# Swapping antibody residues against a DapH/DapD/GlmU-related protein

The target was a DapH/DapD/GlmU-related protein from Fusobacteriaceae, possibly a single domain of it: MGEVHCDYGYNIKLGENFYSNHNLIILDGAEVIFGDNVFIAPNCCISTAGHPIDVEKRNKGLEYAYPIKIGNNVWIGANVTILPGVTIGDNTVIGAGSVVNRDIPSGVVAVGNPCRVIKR

The starting antibody Fv, with its heavy chain (HC) and light chain (LC) each numbered sequentially, was: VH: EVQLVESGGGLVQPGGSLRLSCAASEFIFMPYLMSWVRQAPGKGLEWVSVIWGDGDTYYADSVKGRFTISRDSSKNTLYLQMNSLRAEDTAVYYCARLDLLYLRYYWGQGTLVTVSS VL: DIQMTQPPSPLFASVGDRVTITCRASQSDYNLPAWYQQKPGKAPKLLIYKDSSLQSGVPSRFSGSGSETEFTLTISSLQPDDFATYYCQQIYENRLTFGQGTKVEIK

This is the structural model for those sequences.
Amino acid sequence: MGEVHCDYGYNIKLGENFYSNHNLIILDGAEVIFGDNVFIAPNCCISTAGHPIDVEKRNKGLEYAYPIKIGNNVWIGANVTILPGVTIGDNTVIGAGSVVNRDIPSGVVAVGNPCRVIKR
Amino acid sequence: EVQLVESGGGLVQPGGSLRLSCAASEFIFMPYLMSWVRQAPGKGLEWVSVIWGDGDTYYADSVKGRFTISRDSSKNTLYLQMNSLRAEDTAVYYCARLDLLYLRYYWGQGTLVTVSS
Amino acid sequence: DIQMTQPPSPLFASVGDRVTITCRASQSDYNLPAWYQQKPGKAPKLLIYKDSSLQSGVPSRFSGSGSETEFTLTISSLQPDDFATYYCQQIYENRLTFGQGTKVEIK
């Protein structure tokens, strides 16, 4: 189990056999839920948090947090970023260097920036 | 460093068979894909076949039913069984791998297959 | 089958020119784009992967950019070593797909 850095920790829910390698960052301003048998390679960031694009709202310190859910039997490659509000389905592989900005279906291989399905 | 080396190319008559091999110097752990890509003389790169980390296989229409991709149980060696060979199968055949854990691409040097009477 | 279209060969250029090669996918978006350089008798050499990431050891004059259906290889100042054939490539719907190639030749 590598280093994990988080904002709060109490909004993170882990399933059985969770494994993360070095330098996992979880910004858990909203819930981050993992299913069973999740593997995470080094240098991943899972962030529920963001700020408005609107300058006035952002300058007032407004921010949002949307929950993230990662299903069972998910394998995440190195240097992956998961953005607020994303659900990753069961039995899915996320290739290294991906930016996951949308929901990923179950049973697929997805990779890229933005992360897109390459195998069903 | 993973090194890929193809072998098994040569001269074969139309209708014949040939088996290509591609050896890797190290294990590549899941998830990954391994693929054959060919290049006919003076032509571009043409994808031939792929085997994915879960064992699923896919083929270009031009070779479906005639070619079979496989790997050994250790995933160190990739194979291409080529049956019912035709003149248009004449090409340099490359093996390629993509490691999704670190997003690493690997190519071999190619092996020449010539299908001629 | 899914097609990727590049400019036809040859593309004539002189040393020092800025060269751009644009690849278009037949579907509405593309996945995991890459660019390869190939010289006669050699295996393809990866230049750009994951849209704009430069492979280790590739000179900084090479760059990649793209949108949903188009991605572009740029050589900012063509050098003598850059006369070669260039292929775009993606992985989409379980399969690999290559462009037909664009040969950059001396003007």
């Amino acid at each position: 189990m590598g280093e994990v850095h988080c904002d709060y920790g109490y909004n993170i829910k882990l399933g059985e056999n969770f494994y993360s390698n070095h330098n996992l960052i979880i910004l858990d301003g909203a819930e981050v839920i993992f299913g069973d048998n999740v593997f995470i390679a080094p240098n991943c960031c899972i962030s529920t948090a963001g700020h408005p694009i609107d300058v006035e709202k952002r300058n007032k310190g407004l921010e949002y947090a949307y929950p993230i859910k990662i299903g069972n039997n998910v394998w995440i490659g190195a240097n992956v970023t998961i953005l607020p509000g994303v659900t990753i389905g069961d039995n899915t592989v996320i290739g290294a260097g991906s930016v996951v900005n949308r929901d990923i279906p179950s049973g697929v291989v997805a990779v890229g920036n933005p992360c897109r399905v390459i195998k069903r | 460093e993973v090194q890929l080396v193809e072998s098994g190319g040569g001269l074969v008559q139309p209708g014949g068979s040939l088996r290509l091999s591609c050896a890797a110097s190290e294990f590549i752990f899941m998830p990954y894909l391994m693929s054959w890509v060919r290049q006919a003389p003076g032509k571009g790169l043409e994808w031939v076949s792929v085997i994915w980390g879960d064992g699923d296989t896919y083929y270009a229409d031009s070779v479906k039913g005639r070619f079979t991709i496989s790997r050994d149980s250790s995933k160190n060696t990739l194979y291409l069984q080529m049956n019912s060979l035709r003149a248009e199968d004449t090409a340099v055949y490359y093996c390629a791998r993509l490691d999704l854990l670190y997003l690493r691409y690997y190519w071999g040097q190619g092996t020449l297959v010539t299908v001629s009477s | 089958d899914i097609q990727m279209t590049q400019p036809p060969s040859p593309l004539f250029a002189s040393v020092g020119d800025r060269v751009t090669i644009t690849c278009r996918a037949s579907q509405s978006d593309y996945n995991l784009p890459a660019w390869y350089q190939q010289k006669p008798g050699k295996a393809p050499k990866l230049l750009i992967y994951k849209d704009s990431s430069l492979q280790s050891g590739v000179p900084s004059r090479f760059s990649g950019s793209g949108s949903e259906t188009e991605f572009t290889l740029t050589i900012s100042s063509l050098q003598p070593d850059d006369f070669a054939t260039y292929y775009c490539q993606q992985i989409y719907e379980n399969r690999l797909t290559f462009g037909q190639g664009t040969k950059v030749e001396i003007k």

All structures and binding effects here were predicted from computer models, and none was measured.

## HC Tyr58→Gln

With HC Tyr58→Gln, the antibody ended up with far worse predicted binding. The tyrosine, in CDR-H2, had only grazed target Lys119 and Arg120, yet the mutant could not be placed reliably on the target. Such light contact did not explain so large a loss. The ring may have supported its own loop in a way that glutamine could not. The starting sequence remained the working design.

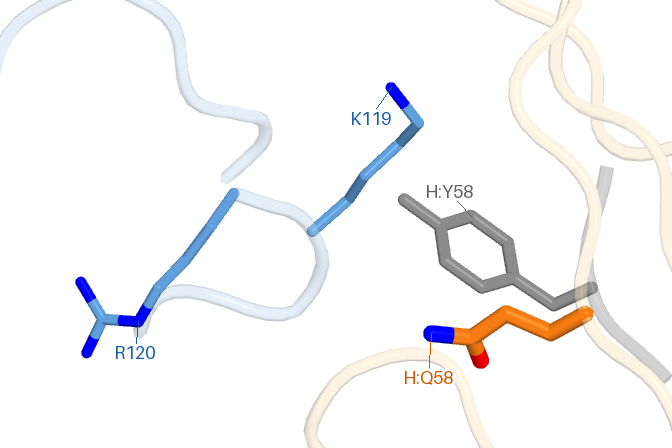
HC Tyr58→Gln is shown with the old side chain in gray, the new one in orange, and target Lys119 and Arg120 in blue. Here and below, any dashes link polar atoms that lie close in one sampled model; a bond that most other predictions lack is treated as absent in the text.

## HC Pro31→Ala, Asp54→Tyr and Asp56→Ile with LC Leu32→Asp

Checked in silico, HC Pro31→Ala, Asp54→Tyr and Asp56→Ile with LC Leu32→Asp looked like a major downgrade. In the working design, the CDR-H2 aspartates formed salt bridges with target Lys119, HC Pro31 rested against target Trp75 and Val93, and LC Leu32 covered target Val111.

The mutant had no dependable binding arrangement. Removing negative charge beside a lysine and adding it beside a greasy valine were both plausible causes, though the four swaps could not be judged separately.

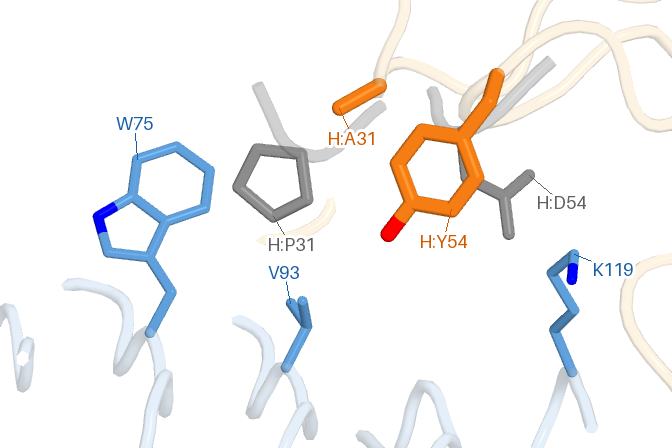
HC Asp54→Tyr and Pro31→Ala are overlaid on the working design's pose near target Trp75, Val93 and Lys119.

## HC Phe29→Ala, Leu101→Asn, Tyr102→Arg and Leu103→Glu

With HC Phe29→Ala, Leu101→Asn, Tyr102→Arg and Leu103→Glu, predicted affinity fell steeply. Three of these swaps lay in CDR-H3. HC Leu101 had leaned on target Trp75 and made a backbone hydrogen bond to target Ala78, which HC Tyr102 also touched. HC Leu103 had brushed target Ala96 and Val111, while HC Phe29, in CDR-H1, had no lasting contact.

No convincing complex emerged, perhaps because polar and charged groups are costly to pull out of water and bury against a nonpolar surface.

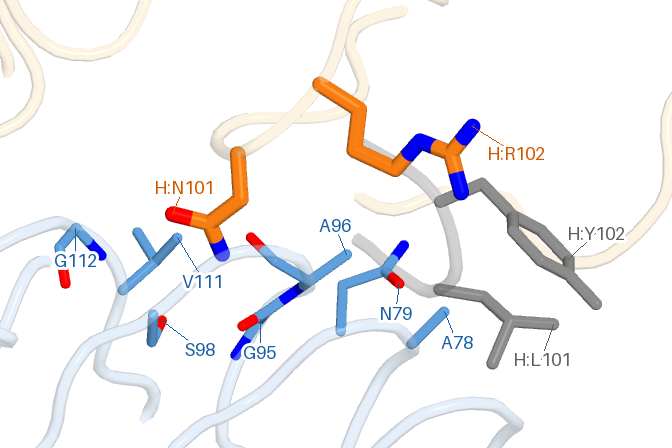
HC Leu101→Asn and Tyr102→Arg are overlaid on the working design's pose, with target Ala78, Ala96 and Val111 among the residues drawn.

## HC Leu101→Gln with LC Asn31→Asp

The mutant carrying HC Leu101→Gln and LC Asn31→Asp looked like a much worse binder in the model, and its position on the target was uncertain. Glutamine put a polar amide where leucine had met target Trp75. LC Asn31, in CDR-L1, had touched target Ile118 and hydrogen-bonded to the backbone of target Val117. Aspartate has a similar shape, but its side chain is charged and cannot donate a hydrogen bond. Either swap could have been responsible.

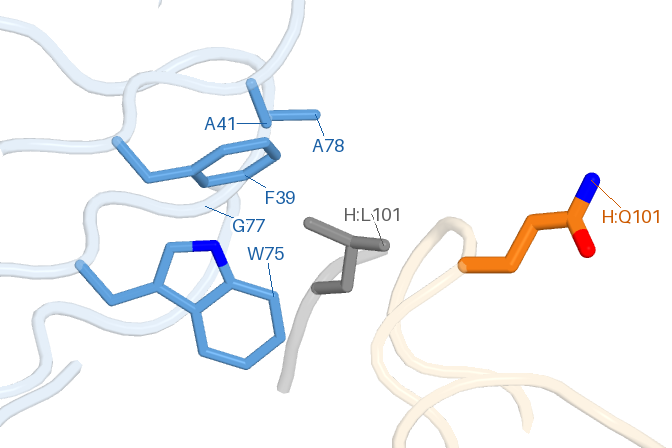
HC Leu101→Gln is superimposed on the working design's pose near target Phe39, Trp75 and Ala78.

## HC Tyr102→Arg with LC Ile91→Lys

After HC Tyr102→Arg and LC Ile91→Lys, expected affinity sank far below that of the working design. The tyrosine had lain against target Ala78, and the CDR-L3 isoleucine against target Ile118. The mutant gave no trustworthy pose to inspect, but neither target side chain could offer anything to a positive charge, which suggested a chemical mismatch.

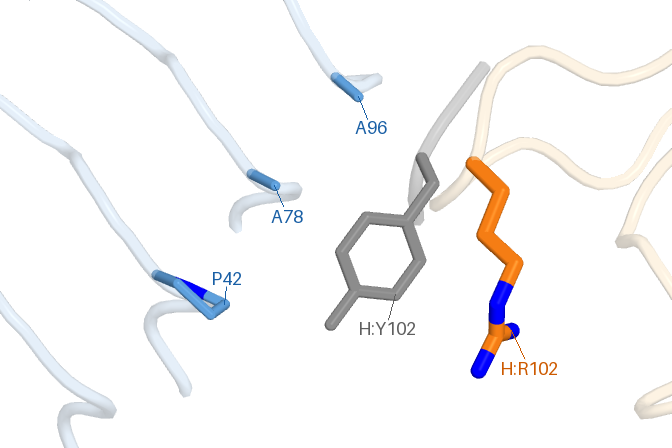
HC Tyr102→Arg is laid onto the working design's pose beside target Pro42, Ala78 and Ala96.

## HC Met30→Ser and Trp52→Ser

As for HC Met30→Ser and Trp52→Ser, the antibody was predicted to bind far worse, with no clear way of sitting on the target. HC Met30 had only skimmed target Trp75, whereas HC Trp52 had spread its rings across target Ile118 and Lys119. Serine is too small to replace that surface. The lost tryptophan seemed the likelier cause, although it was not tested alone.

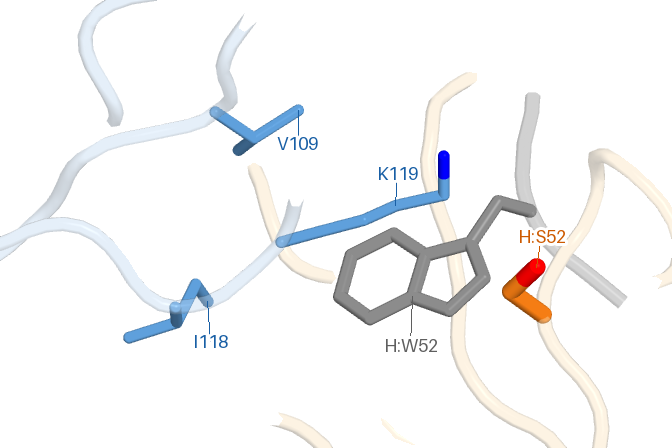
HC Trp52→Ser is shown with target Val109, Ile118 and Lys119.

## HC Pro31→Ala with LC Tyr92→Ser

Checked computationally, HC Pro31→Ala with LC Tyr92→Ser looked like an upgrade. The alanine kept proline's contact with target Trp75, though not the one with target Val93 in this model. The serine, like the tyrosine before it, merely brushed target Ile118.

Other changes appeared around them. HC Leu101 gained contact with target Gly77, and LC Glu93 formed a backbone hydrogen bond with target Ile118, while LC Lys50 lost its bond to the backbone of target Gly97. Smaller residues may have let the loops settle more comfortably, but neither swap could be credited alone. Both entered the working design.

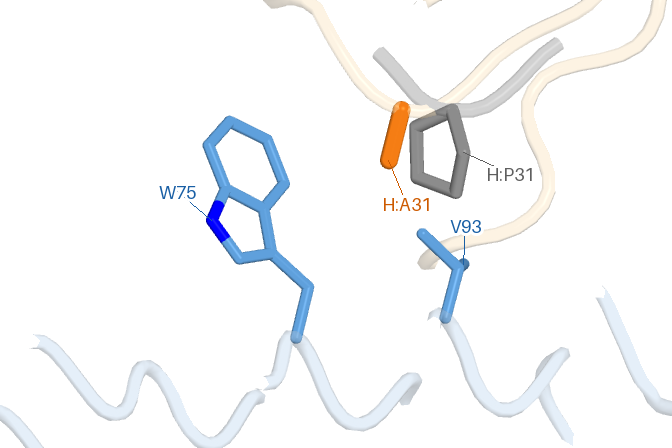
HC Pro31→Ala is shown beside target Trp75 and Val93.

## HC Leu101→Ile

With HC Leu101→Ile, modelled affinity stayed about where it was. Isoleucine preserved the contacts with target Trp75 and Gly77 and the backbone hydrogen bond to target Ala78, but lost the contact that leucine now made with target Phe39. The site appeared to tolerate different branching in a hydrophobic side chain of the same size. The working design kept leucine.

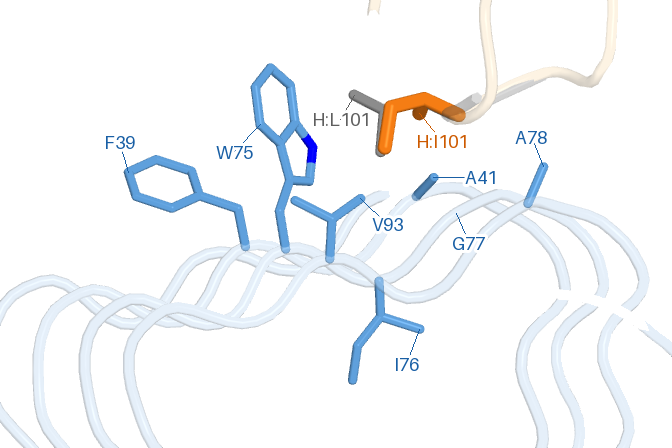
HC Leu101→Ile is shown among target residues including Phe39, Trp75, Gly77 and Ala78.

## HC Asp54→Gln and Leu101→Asn

The HC Asp54→Gln and Leu101→Asn mutant was predicted to be a far poorer binder than the working design, and it yielded no reliable complex. Glutamine removed a charge that had paired with target Lys119. Asparagine, although shaped much like leucine, offered a polar group to target Phe39 and Trp75. The loss fitted a preference for a hydrophobic residue at HC 101, but every polar replacement there had come with other swaps.

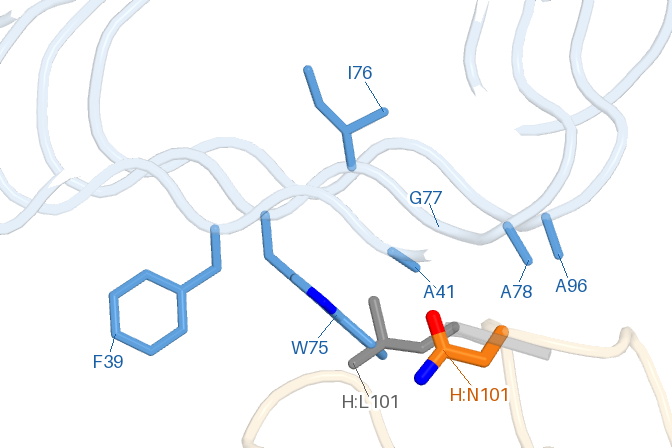
HC Leu101→Asn is shown near target Phe39, Trp75, Gly77 and Ala78.

## HC Leu100→Phe

The computed affinity of the HC Leu100→Phe mutant rose above that of the working design. This CDR-H3 leucine had touched target Val93 and made a backbone hydrogen bond to target Ala96. Phenylalanine kept the bond, and its packing shifted to target Val109 and Ile118. LC Tyr30 also gained contact with target Arg116.

As the only swap, phenylalanine could take the credit. Its larger, flat ring probably covered more of the nonpolar surface formed by the target's strands, and it was carried forward.

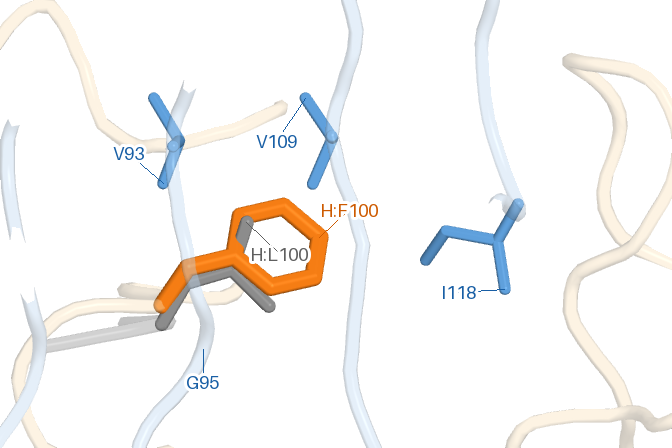
HC Leu100→Phe is shown with target Val93, Gly95, Val109 and Ile118.

## HC Tyr58→Gln with LC Tyr30→Gln, Ile91→Tyr and Asn94→Trp

With HC Tyr58→Gln joined by LC Tyr30→Gln, Ile91→Tyr and Asn94→Trp, predicted binding ended up far worse. LC Tyr30 had rested on target Gly112 and Arg116, and LC Ile91 on target Ile118. LC Asn94 had touched target Lys119 while hydrogen-bonding to the backbones of target Ile118 and Arg120.

The mutant found no well-defined placement. Bulky rings may have crowded CDR-L3, but HC Tyr58→Gln had already been very damaging alone in the starting design, so the LC swaps were not necessarily to blame.

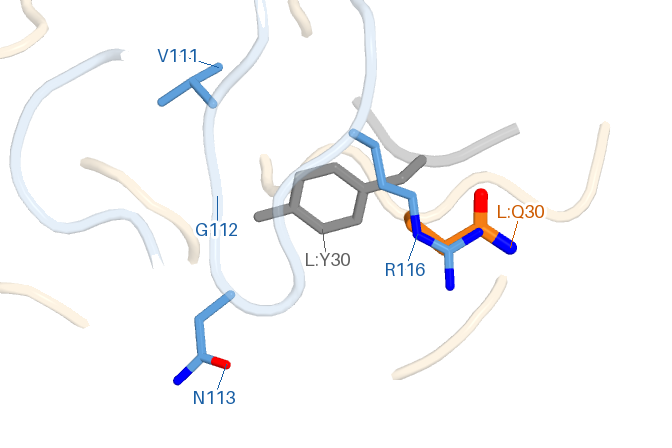
LC Tyr30→Gln is overlaid on the working design's pose near target Val111, Gly112, Asn113 and Arg116.

## HC Phe29→Ser, Met30→Ile, Ala31→Pro and Phe100→Leu

In silico, HC Phe29→Ser, Met30→Ile, Ala31→Pro and Phe100→Leu together looked like a large downgrade. CDR-H1 kept the same partners: HC 29 stayed without a firm contact, HC 30 still met target Trp75, and HC Pro31 touched target Trp75 and Val93, as alanine did by this stage.

The visible changes were in CDR-H3. HC Leu100 retreated from target Val109 and Ile118 to Val93, keeping its backbone bond, and HC Leu101 lost contact with target Gly77. Undoing two adopted swaps probably contributed, though the other two could also have mattered.

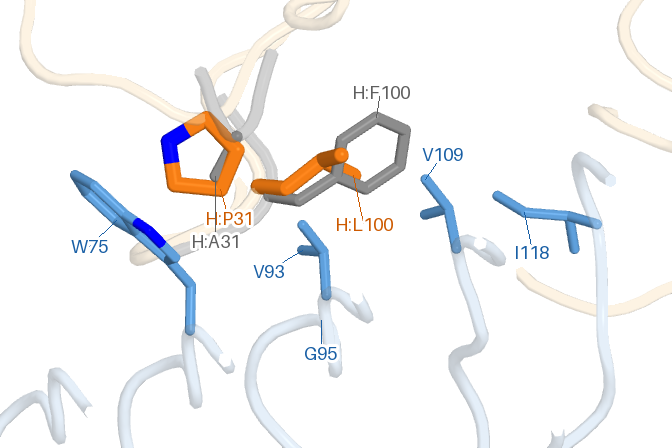
HC Phe100→Leu and Ala31→Pro are shown with target Trp75, Val93, Val109 and Ile118.

## HC Met30→Phe

In the model, the HC Met30→Phe mutant looked neither better nor worse than the working design. Both side chains lay against target Trp75, and the ring found no additional partner. Being aromatic apparently brought no advantage here, even beside a tryptophan, and methionine stayed.

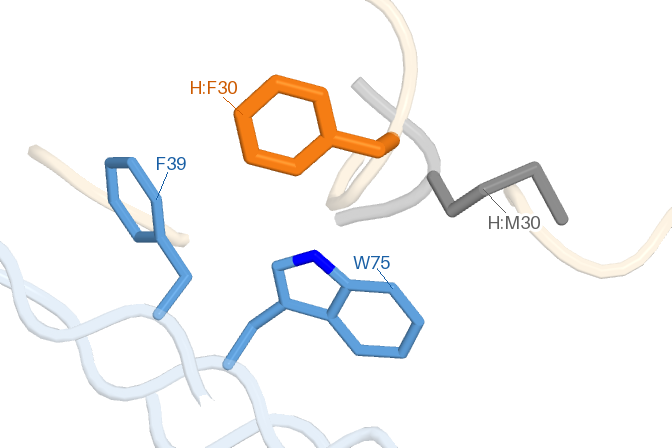
HC Met30→Phe is shown beside target Phe39 and Trp75.

## HC Phe29→Thr with LC Asn31→Pro, Asp51→Thr and Glu93→Asp

After HC Phe29→Thr with LC Asn31→Pro, Asp51→Thr and Glu93→Asp, expected affinity climbed above that of the working design. LC Asn31 had by now lost its regular contact with the target, whereas proline nestled against target Val111 and Ile118. LC Asp29 recovered the salt bridge to target Arg116 seen in the starting design, while LC Tyr30 lost its packing against that arginine.

LC Asp93 preserved the backbone hydrogen bond to target Ile118. Neither HC 29 nor LC 51, in CDR-L2, engaged the target consistently before or after. Proline offered a tempting explanation, since its nonpolar ring suited the patch and could stiffen CDR-L1, but this mutant did not isolate its effect. All four swaps joined the working design.

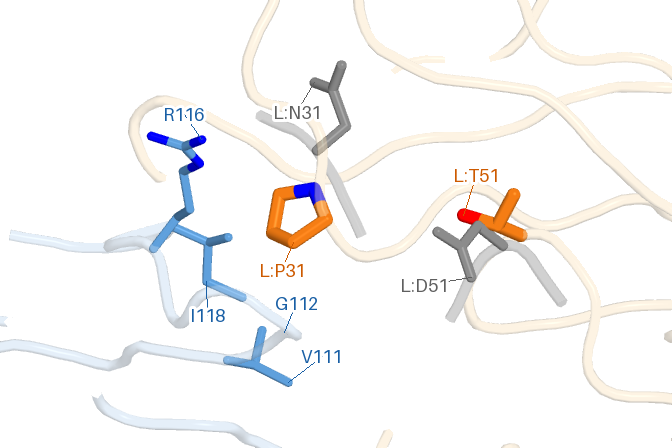
LC Asn31→Pro and Asp51→Thr are shown with target Val111, Gly112, Arg116 and Ile118.

## HC Met30→Phe with LC Gln55→Asp

As for HC Met30→Phe with LC Gln55→Asp, computed binding came out far worse. HC Met30 had no persistent contact in the updated working design, and phenylalanine only grazed target Trp75. LC 55, in CDR-L2, had no regular target partner as either residue.

These contacts did not account for the drop. The earlier neutral result for HC Met30→Phe cast suspicion on the new aspartate, but the neighbouring HC 29 had since changed, so the cause remained open.

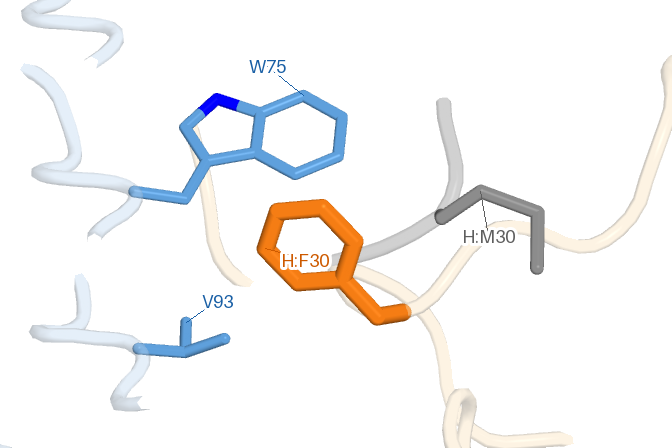
HC Met30→Phe is shown near target Trp75 and Val93.

## LC Pro31→Thr and Asn94→Tyr

With LC Pro31→Thr and Asn94→Tyr, predicted affinity fell sharply. Threonine gave up proline's contacts with target Val111 and Ile118. Tyrosine still touched target Lys119 but lost the hydrogen bonds to the backbones of target Ile118 and Arg120. The backbone bond from LC Asp93 and the salt bridge from LC Asp29 disappeared too.

New contacts, from HC Tyr58 to target Lys119 and from HC Tyr102 to target Ala41, did not make up the difference. Together, the swaps seemed to loosen the LC's hold along target residues 116 to 120.

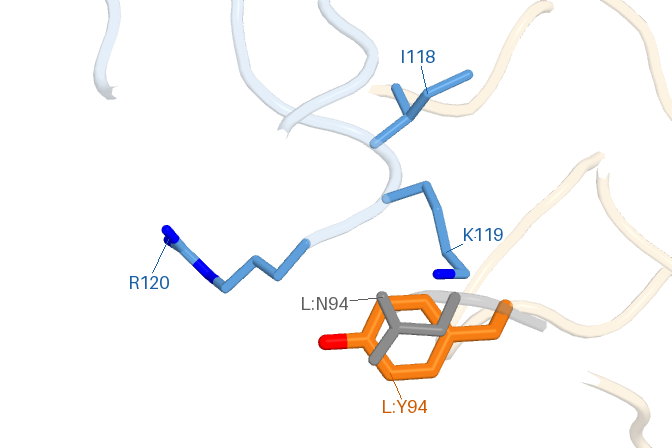
LC Asn94→Tyr is shown with target Ile118, Lys119 and Arg120.

## HC Phe100→Leu with LC Asp29→Thr

The mutant with HC Phe100→Leu and LC Asp29→Thr was modelled as a much weaker binder than the working design. The phenylalanine had by now spanned target Val93, Val109 and Ile118, with its backbone bonded to target Ala96. Leucine lost that bond and only brushed target Gly95, Ala96 and Val109, while the uncharged threonine let go of target Arg116.

HC Ala31 also slipped off target Val93, and HC Leu101 off target Phe39, although LC Tyr30 reached target Pro114. Losing hydrophobic coverage and a charge pair together probably explained the decline, and neither swap was kept.

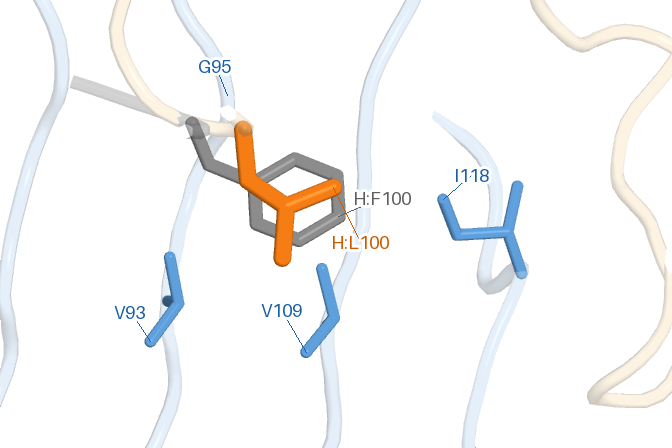
HC Phe100→Leu is shown with target Val93, Gly95, Val109 and Ile118.

## The resulting design

The best design combined HC Phe29→Thr, Pro31→Ala and Leu100→Phe with LC Asn31→Pro, Asp51→Thr, Tyr92→Ser and Glu93→Asp. It was predicted to bind far better than the starting antibody, through a confidently modelled interface.

Its sequence was: VH: EVQLVESGGGLVQPGGSLRLSCAASEFITMAYLMSWVRQAPGKGLEWVSVIWGDGDTYYADSVKGRFTISRDSSKNTLYLQMNSLRAEDTAVYYCARLDFLYLRYYWGQGTLVTVSS VL: DIQMTQPPSPLFASVGDRVTITCRASQSDYPLPAWYQQKPGKAPKLLIYKTSSLQSGVPSRFSGSGSETEFTLTISSLQPDDFATYYCQQISDNRLTFGQGTKVEIK

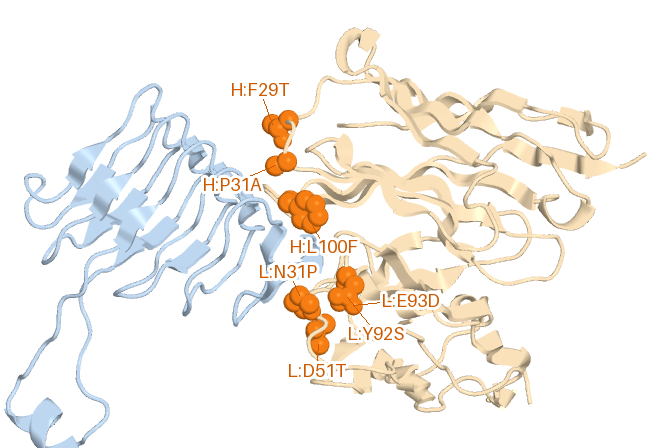
The whole final complex is shown with the target in pale blue, the antibody in pale orange and the side chains that differ from the start as orange spheres.

## What this target wanted from a binder

The predictions favored hydrophobic coverage of the target's strands. The clearest case was phenylalanine at HC 100, reaching across target Val93, Val109 and Ile118. Leucine or isoleucine suited HC 101 beside target Trp75, with alanine at HC 31 touching the same tryptophan. HC Tyr102 covered target Pro42 and Ala78, and HC Leu103 met target Ala96. HC Trp52 and LC Pro31, Leu32 and Ile91 completed the nonpolar packing around target Val109, Val111 and Ile118.

The favored design also paired acidic side chains with the target's basic ones: HC Asp54 and Asp56 with target Lys119, and LC Asp29 with target Arg116. Hydrogen bonds to the target's backbone held CDR-H3 at target Ala78 and Ala96, and held CDR-L3, through LC Asp93 and Asn94, at target Ile118 and Arg120.

The predictions argued directly against glutamine in place of HC Tyr58, despite that residue's slight contact. They also disfavored mutants that put polar or charged residues at HC 101 to 103, LC 32 or LC 91, shrank HC Trp52 or Phe100, removed the salt-bridging aspartates, or placed a large ring at LC 94. Those warnings came from combined swaps, so they were less certain for any single position.